An arginine juts from a helix of the target, the polyketide cyclase/dehydrase/lipid transport protein from Panacagrimonas, near the exposed edge of a β-sheet. A 63-residue minibinder pairs its fourth strand with that edge and lays its helices alongside.

Target sequence: MTTPQSVRFEQFFAAPREQVFTWFSRHENFEKLFPGRVRRIRDSKDPTDPNGLGSVREVRIGLVRLEETVTRFERPGCIEYRVTQGWPVRNHLGRLSFESVAGGTRLDYTITFESRIPFAGNLVAGSLCASWRRSVSRAVEAISGS

Starting binder: MELVKKKDGTPAYRKRDENGNDIIIVEYDDMTIYVPVRGEEEKELFIDIVFSDDDYDFLFLFL

Predicted structure:
Amino acid sequence: MTTPQSVRFEQFFAAPREQVFTWFSRHENFEKLFPGRVRRIRDSKDPTDPNGLGSVREVRIGLVRLEETVTRFERPGCIEYRVTQGWPVRNHLGRLSFESVAGGTRLDYTITFESRIPFAGNLVAGSLCASWRRSVSRAVEAISGS
Amino acid sequence: MELVKKKDGTPAYRKRDENGNDIIIVEYDDMTIYVPVRGEEEKELFIDIVFSDDDYDFLFLFL
């Protein structure tokens, strides 16, 4: 039996929603947040934004290779993606929601997945949280300027 | 909510959701993290990892 797990990050950025959305829309920036190497391997069919709906990124973490596909792309408010190929990940969904608030933007970022091993989900959730905590300042610096 | 850990000024709280499940909430200055947990062992393990200075990137192999 697989066990559902989720993590949810709420992060404030002192920048307009369009600017925050744009930084997170670039596939290569996920390499700055989480372990692994990331590259866009398929452009969106939307010629004005190659990072848009249907675009695919390859993620390599050591020997693990995943493909993640953008399944929702609603500038400047929402991005969703799913693992669509690679290591046997079940129901892996990332959702980023961007809301204008006083002084900037609030990001609500949920990552959900199912673990095949009891308790392994909490280990992975802890690792995701630790990685985000250590790296989110890179996003803050890039988006809000110096 | 119940305070379950505080390190370097960063608190972690436990709160029950409407279905009786525990949610761990870690509050940083400009960021908050929410993780549901299913019992004391899972809570302790998650908190140990999140507040550790060690690198746990190898855990991504268990996705």

The structures and binding outcomes described here are computational estimates, and none has been measured.

Problem: The first trial makes the mutation Tyr34Ala in the binder's fourth strand. What follows?

Solution: Predicted binding is weaker. Tyr34 pairs its backbone with target Arg8, lies against Arg8 and Glu10, and hydrogen-bonds to Glu10. The alanine variant cannot be placed reliably, suggesting that backbone pairing needs the side chain's support.

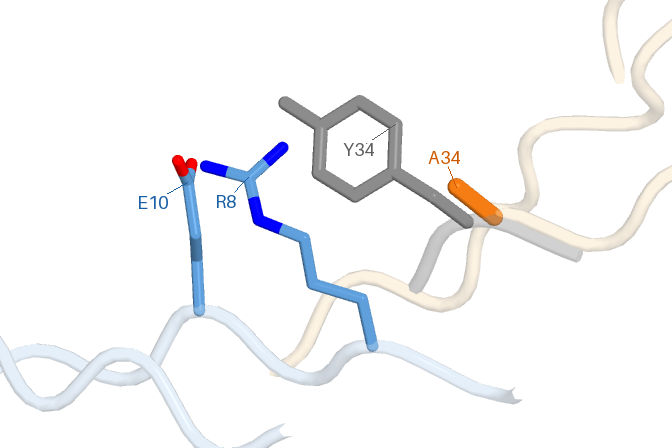
Tyr34Ala beside target Arg8 and Glu10, with the old side chain gray, the new one orange and target residues blue. Dashes in these pictures mark polar contacts in a single prediction; the text counts only contacts that most of the models share.

Problem: How does Val35Ser, next along the strand, fare?

Solution: The calculation disfavors it. Valine's contact with target Val7 gives way to a hydrogen bond with the target Ser6 backbone, probably a poor exchange for nonpolar packing.

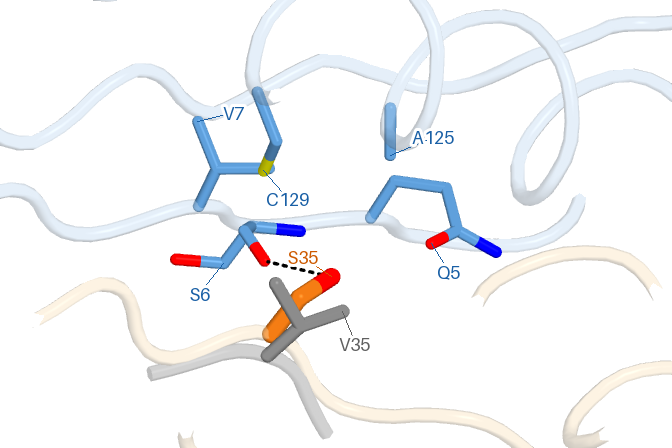
Val35Ser with target Ser6, Val7, Ala125 and Cys129.

Problem: What does Ile33Tyr do in the same strand?

Solution: It is predicted to destabilize the complex greatly. Ile33 nestles against target Phe9 and Cys129, between sheet and helix. No dependable arrangement emerges with tyrosine, which may be too large and polar for that space.

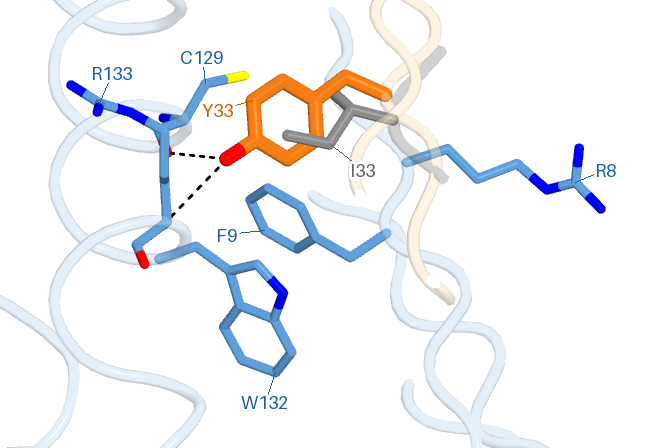
Ile33Tyr with target Phe9, Cys129 and Trp132.

Problem: Asp30Leu changes the loop before that strand. What is its effect?

Solution: Predicted binding is much weaker. Asp30 hydrogen-bonds to target Gln11 and pairs backbones with target Phe12. Leucine leaves the binding mode uncertain; perhaps a greasy side chain suits this turn poorly.

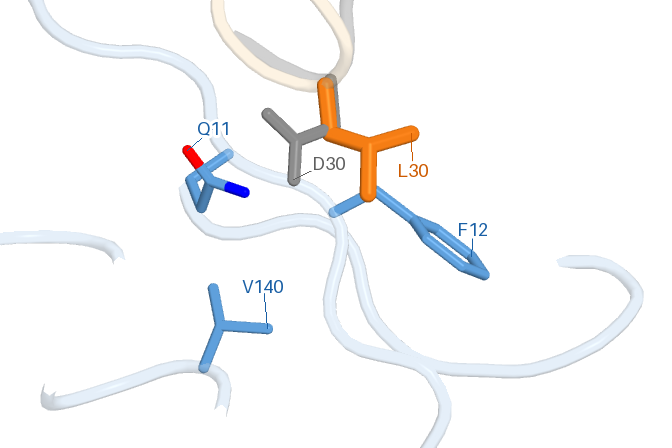
Asp30Leu with target Gln11, Phe12 and Val140.

Problem: What about Glu42Met, in the binder's first helix?

Solution: Predicted binding is essentially unchanged, so the starting design remains the current lead. Methionine keeps glutamate's contacts with target Phe119 and Asn122 and also reaches Leu123. A flexible chain seems to serve with or without charge.

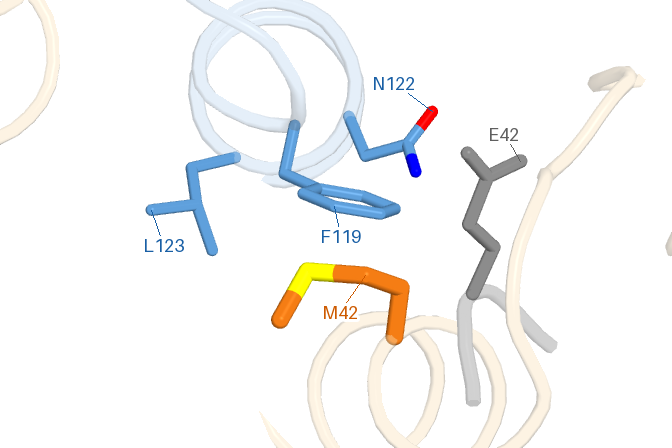
Glu42Met with target Phe119, Asn122 and Leu123.

Problem: Back on the fourth strand, how does Pro36His compare?

Solution: It is predicted to impair binding. Proline rests against target Ser6, whereas histidine, having a backbone NH, pairs with that residue's backbone. However, binder Tyr34 and Arg38 lose their hydrogen bonds to target Glu10 and Pro4, which may outweigh the gain.

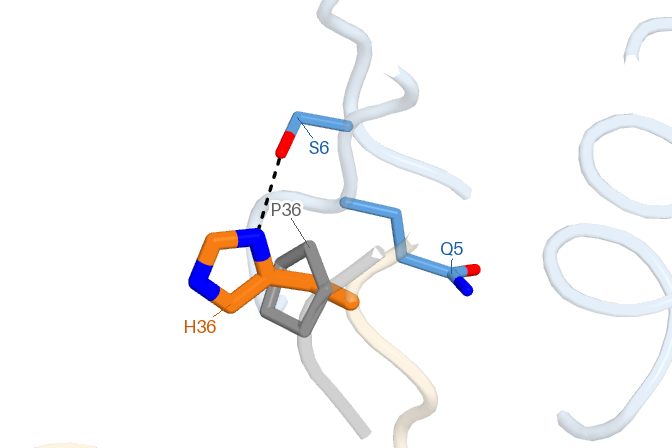
Pro36His with target Gln5 and Ser6.

Problem: What happens with Asp30Gln, in the loop entering that strand?

Solution: The calculation favors it, and this variant becomes the current lead. Glutamine keeps the backbone bonds to target Gln11 and Phe12, though aspartate's additional bond to Gln11 goes. Elsewhere, binder Val50 meets target Cys129, and binder Ser52 and Asp54 gain backbone hydrogen bonds to target Arg133 and Arg134. The benefit may come from this wider adjustment.

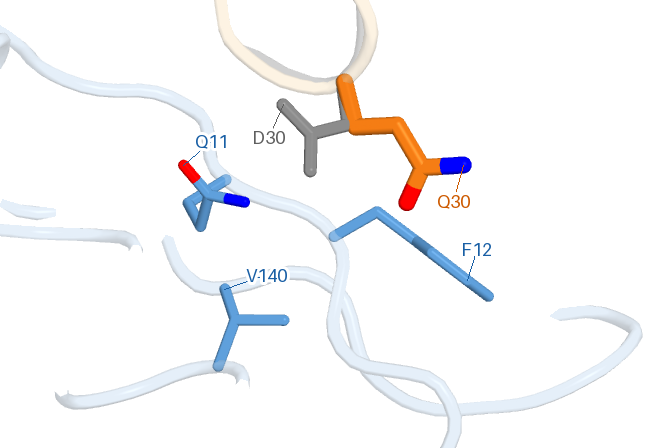
Asp30Gln with target Gln11, Phe12 and Val140.

Problem: With Gln30 in place, what does Glu42Phe do in the first helix?

Solution: It is predicted to be very damaging. Glutamate touches target Asn122 in the current lead, while phenylalanine meets Phe119 instead, and binder Ile49 loses target Leu123. Since methionine is tolerated, the rigid ring is a likelier culprit than the missing charge.

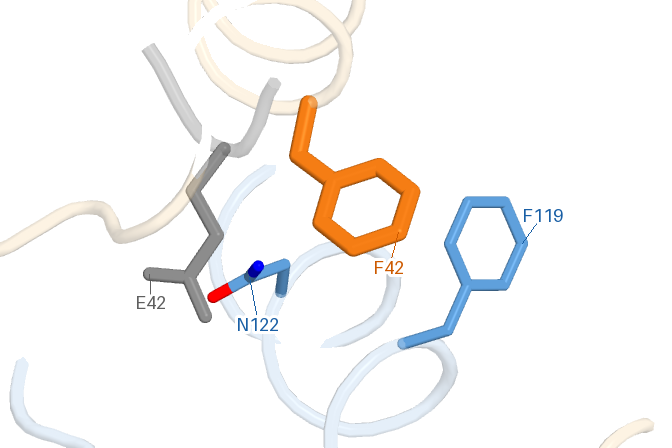
Glu42Phe with target Phe119 and Asn122.

Problem: How does the loop respond to Gln30Gly?

Solution: Predicted binding falls sharply. Gln30 holds target Gln11 and Phe12 through backbone bonds, which glycine could in principle make, yet no credible complex emerges. Added flexibility may unsettle the turn.

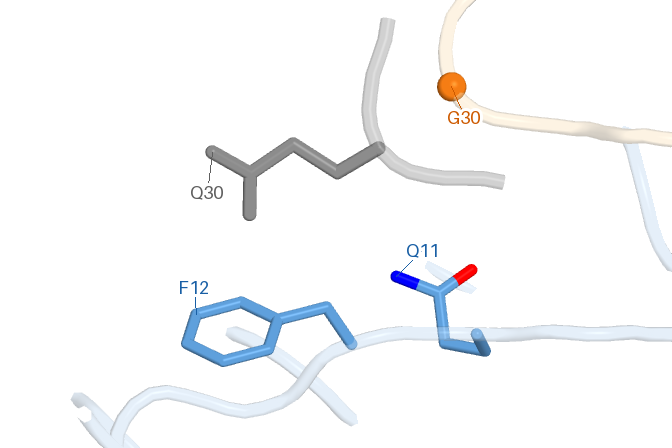
Gln30Gly with target Gln11 and Phe12.

Problem: What comes of Val50Thr, late in the first helix?

Solution: The calculation strongly disfavors it. Val50 touches target Cys129 and makes a backbone hydrogen bond to target Arg133. Threonine has nearly the same shape, but the variant finds no reliable placement, possibly because its hydroxyl is costly to bury.

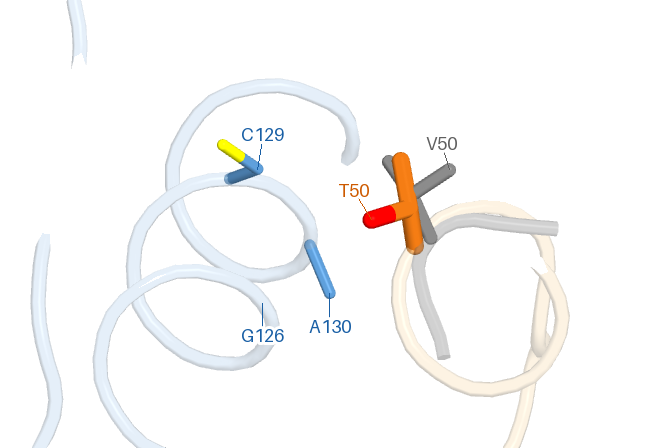
Val50Thr with target Gly126, Cys129 and Ala130.

Problem: And Asp53Gln, in the loop between the binder's helices?

Solution: It is predicted to impair binding severely. Asp53 only grazes target Arg134, and the variant's position on the target is uncertain. The contacts do not explain so large an effect.

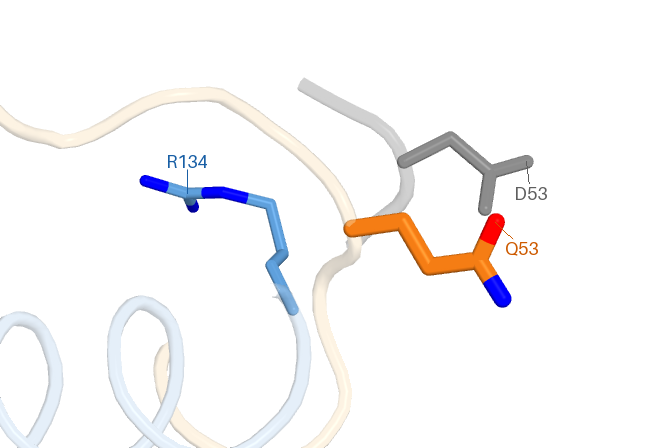
Asp53Gln with target Arg134.

Problem: Ile49Ala shortens a side chain in the first helix. What results?

Solution: It is predicted to stabilize the complex and joins Gln30 in the current lead. Alanine still touches target Leu123 and Gly126, while binder Gln30, Met31 and Ile33 gain packing with target Phe12, Arg133 and Trp132, respectively, although some other contacts lapse. A small residue facing glycine plausibly lets the helices sit together more comfortably.

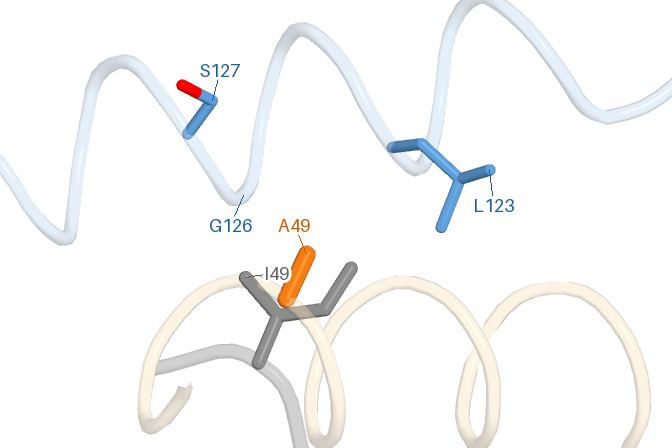
Ile49Ala with target Leu123, Gly126 and Ser127.

Problem: Next door, how does Val50Glu fare?

Solution: Predicted binding is far weaker. Valine now lies against target Gly126 and Cys129, and glutamate yields no trustworthy arrangement. Together with the threonine result, this suggests a patch that needs a nonpolar partner.

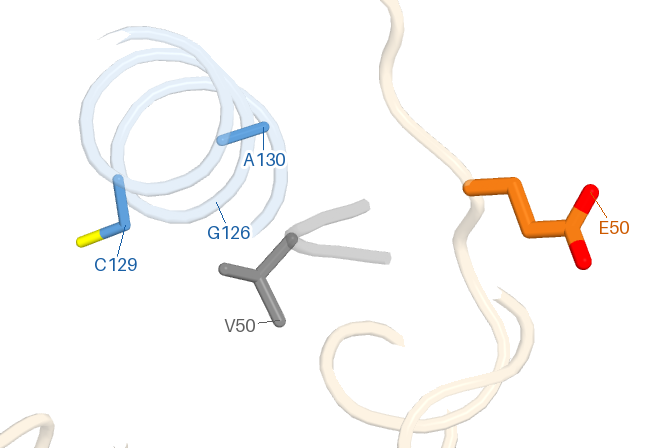
Val50Glu with target Gly126, Cys129 and Ala130.

Problem: What does Leu61Thr do in the binder's second helix?

Solution: It is predicted to be highly damaging. Leucine leans on target Trp87, whereas threonine merely brushes target Ile61 and Gly62. The shorter, more polar side chain probably cannot supply the same hydrophobic contact.

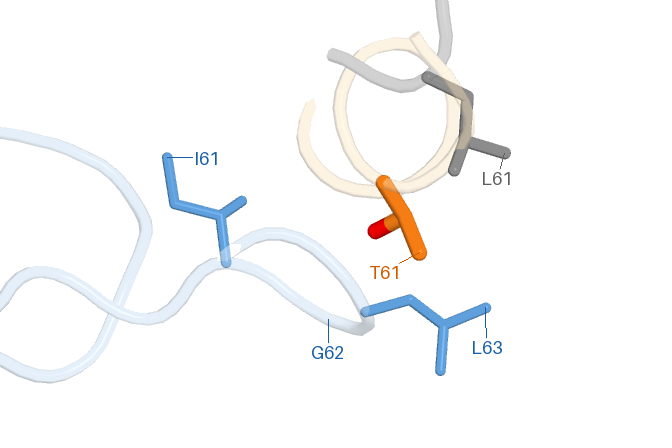
Binder Leu61Thr with target Ile61, Gly62 and Leu63.

Problem: Arg38Asn alters the loop after the fourth strand. What is the outcome?

Solution: The calculation disfavors it heavily. Arginine lies against target Pro4 and hydrogen-bonds to its backbone. Asparagine makes no lasting contact, presumably for lack of reach.

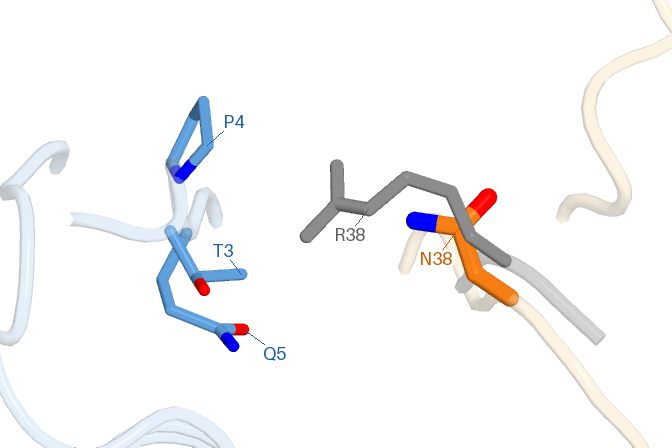
Arg38Asn with target Thr3, Pro4 and Gln5.

Problem: Returning to the first helix, what about Ala49Phe?

Solution: It is predicted to destabilize the complex substantially. Like alanine, the ring touches target Leu123 and Gly126, but binder Phe46 loses target Ala125 and binder Ile33 loses target Trp132. Bulk may wedge the surfaces apart, consistent with alanine also outperforming isoleucine.

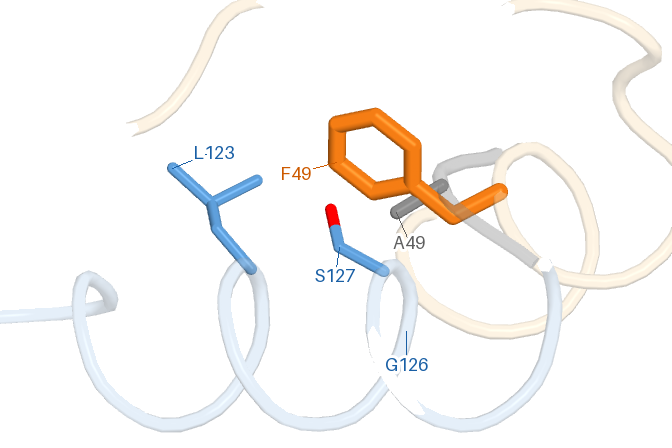
Ala49Phe with target Leu123, Gly126 and Ser127.

Problem: Phe60Tyr adds a hydroxyl in the second helix. What follows?

Solution: It is predicted to improve binding and is carried into the current lead. Both rings contact target Ile61, Val64 and Val124. A backbone hydrogen bond to target Trp87 disappears and no new bond appears, so the contacts leave the gain unexplained.

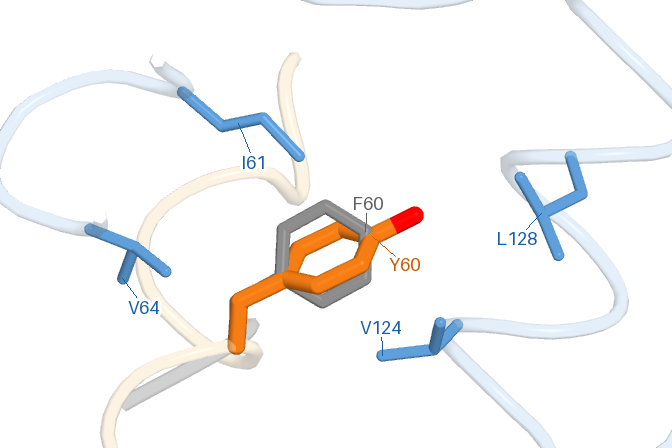
Phe60Tyr with target Ile61, Val64, Val124 and Leu128.

Problem: How does Glu41Val, early in the first helix, compare?

Solution: Predicted binding is much weaker. Glutamate rests against target Phe119; valine has no persistent contact, and the binder shifts on the target. A short, branched side chain may both lack reach and suit the helix less well.

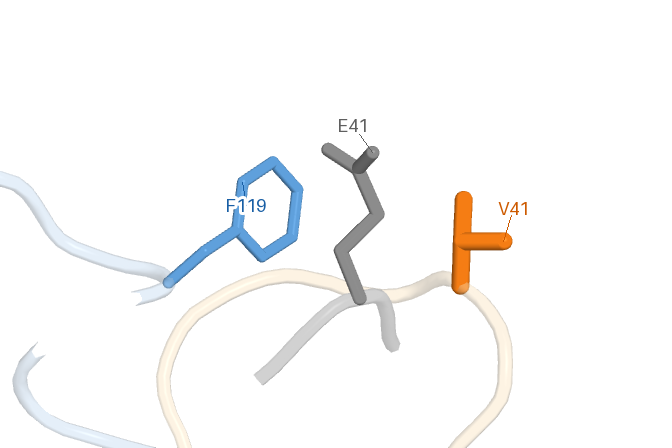
Glu41Val with target Phe119.

Problem: What happens with Tyr56Thr, just before the second helix?

Solution: The calculation strongly disfavors it. Tyrosine covers target Leu123 and Ser127. Threonine touches and hydrogen-bonds to Ser127 but gives up Leu123, and the new bonds apparently fail to repay the lost packing.

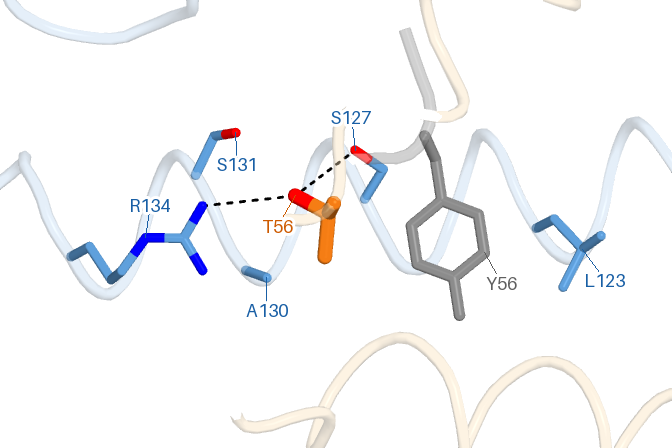
Tyr56Thr with target Leu123, Ser127 and Ala130.

The best design overall combines Asp30Gln, Ile49Ala and Phe60Tyr. Its predicted binding is far stronger than that of the starting design, and its interface is modelled with confidence.

Final binder: MELVKKKDGTPAYRKRDENGNDIIIVEYDQMTIYVPVRGEEEKELFIDAVFSDDDYDFLYLFL

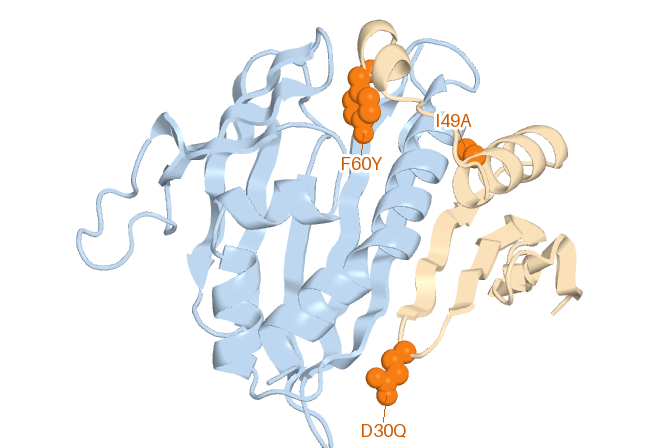
The final complex, with the target pale blue, the binder pale orange, and the side chains from Asp30Gln, Ile49Ala and Phe60Tyr as orange spheres.

What, then, does this target want from a binder? The predictions favor a strand that pairs with target Arg8, Glu10 and Phe12 and backs those bonds with fitted side chains: nonpolar Ile33 and Val35, aromatic Tyr34, and Pro36. At its ends, they favor neutral, polar glutamine at binder position 30 and a long arginine at 38 that reaches target Pro4.

Against the target helix carrying Leu123, Gly126 and Cys129, they favor a small residue at binder position 49, a nonpolar one at 50, and long, flexible ones at 41 and 42 nearby. Binder Tyr56, Tyr60 and Leu61 supply broad packing surfaces, and Asp53 is worth keeping despite its slight contact.

The calculations argue against bulky rings at binder positions 33, 42 and 49, polar groups at 35 and 50, leucine or glycine at 30, and trading established packing for a new hydrogen bond.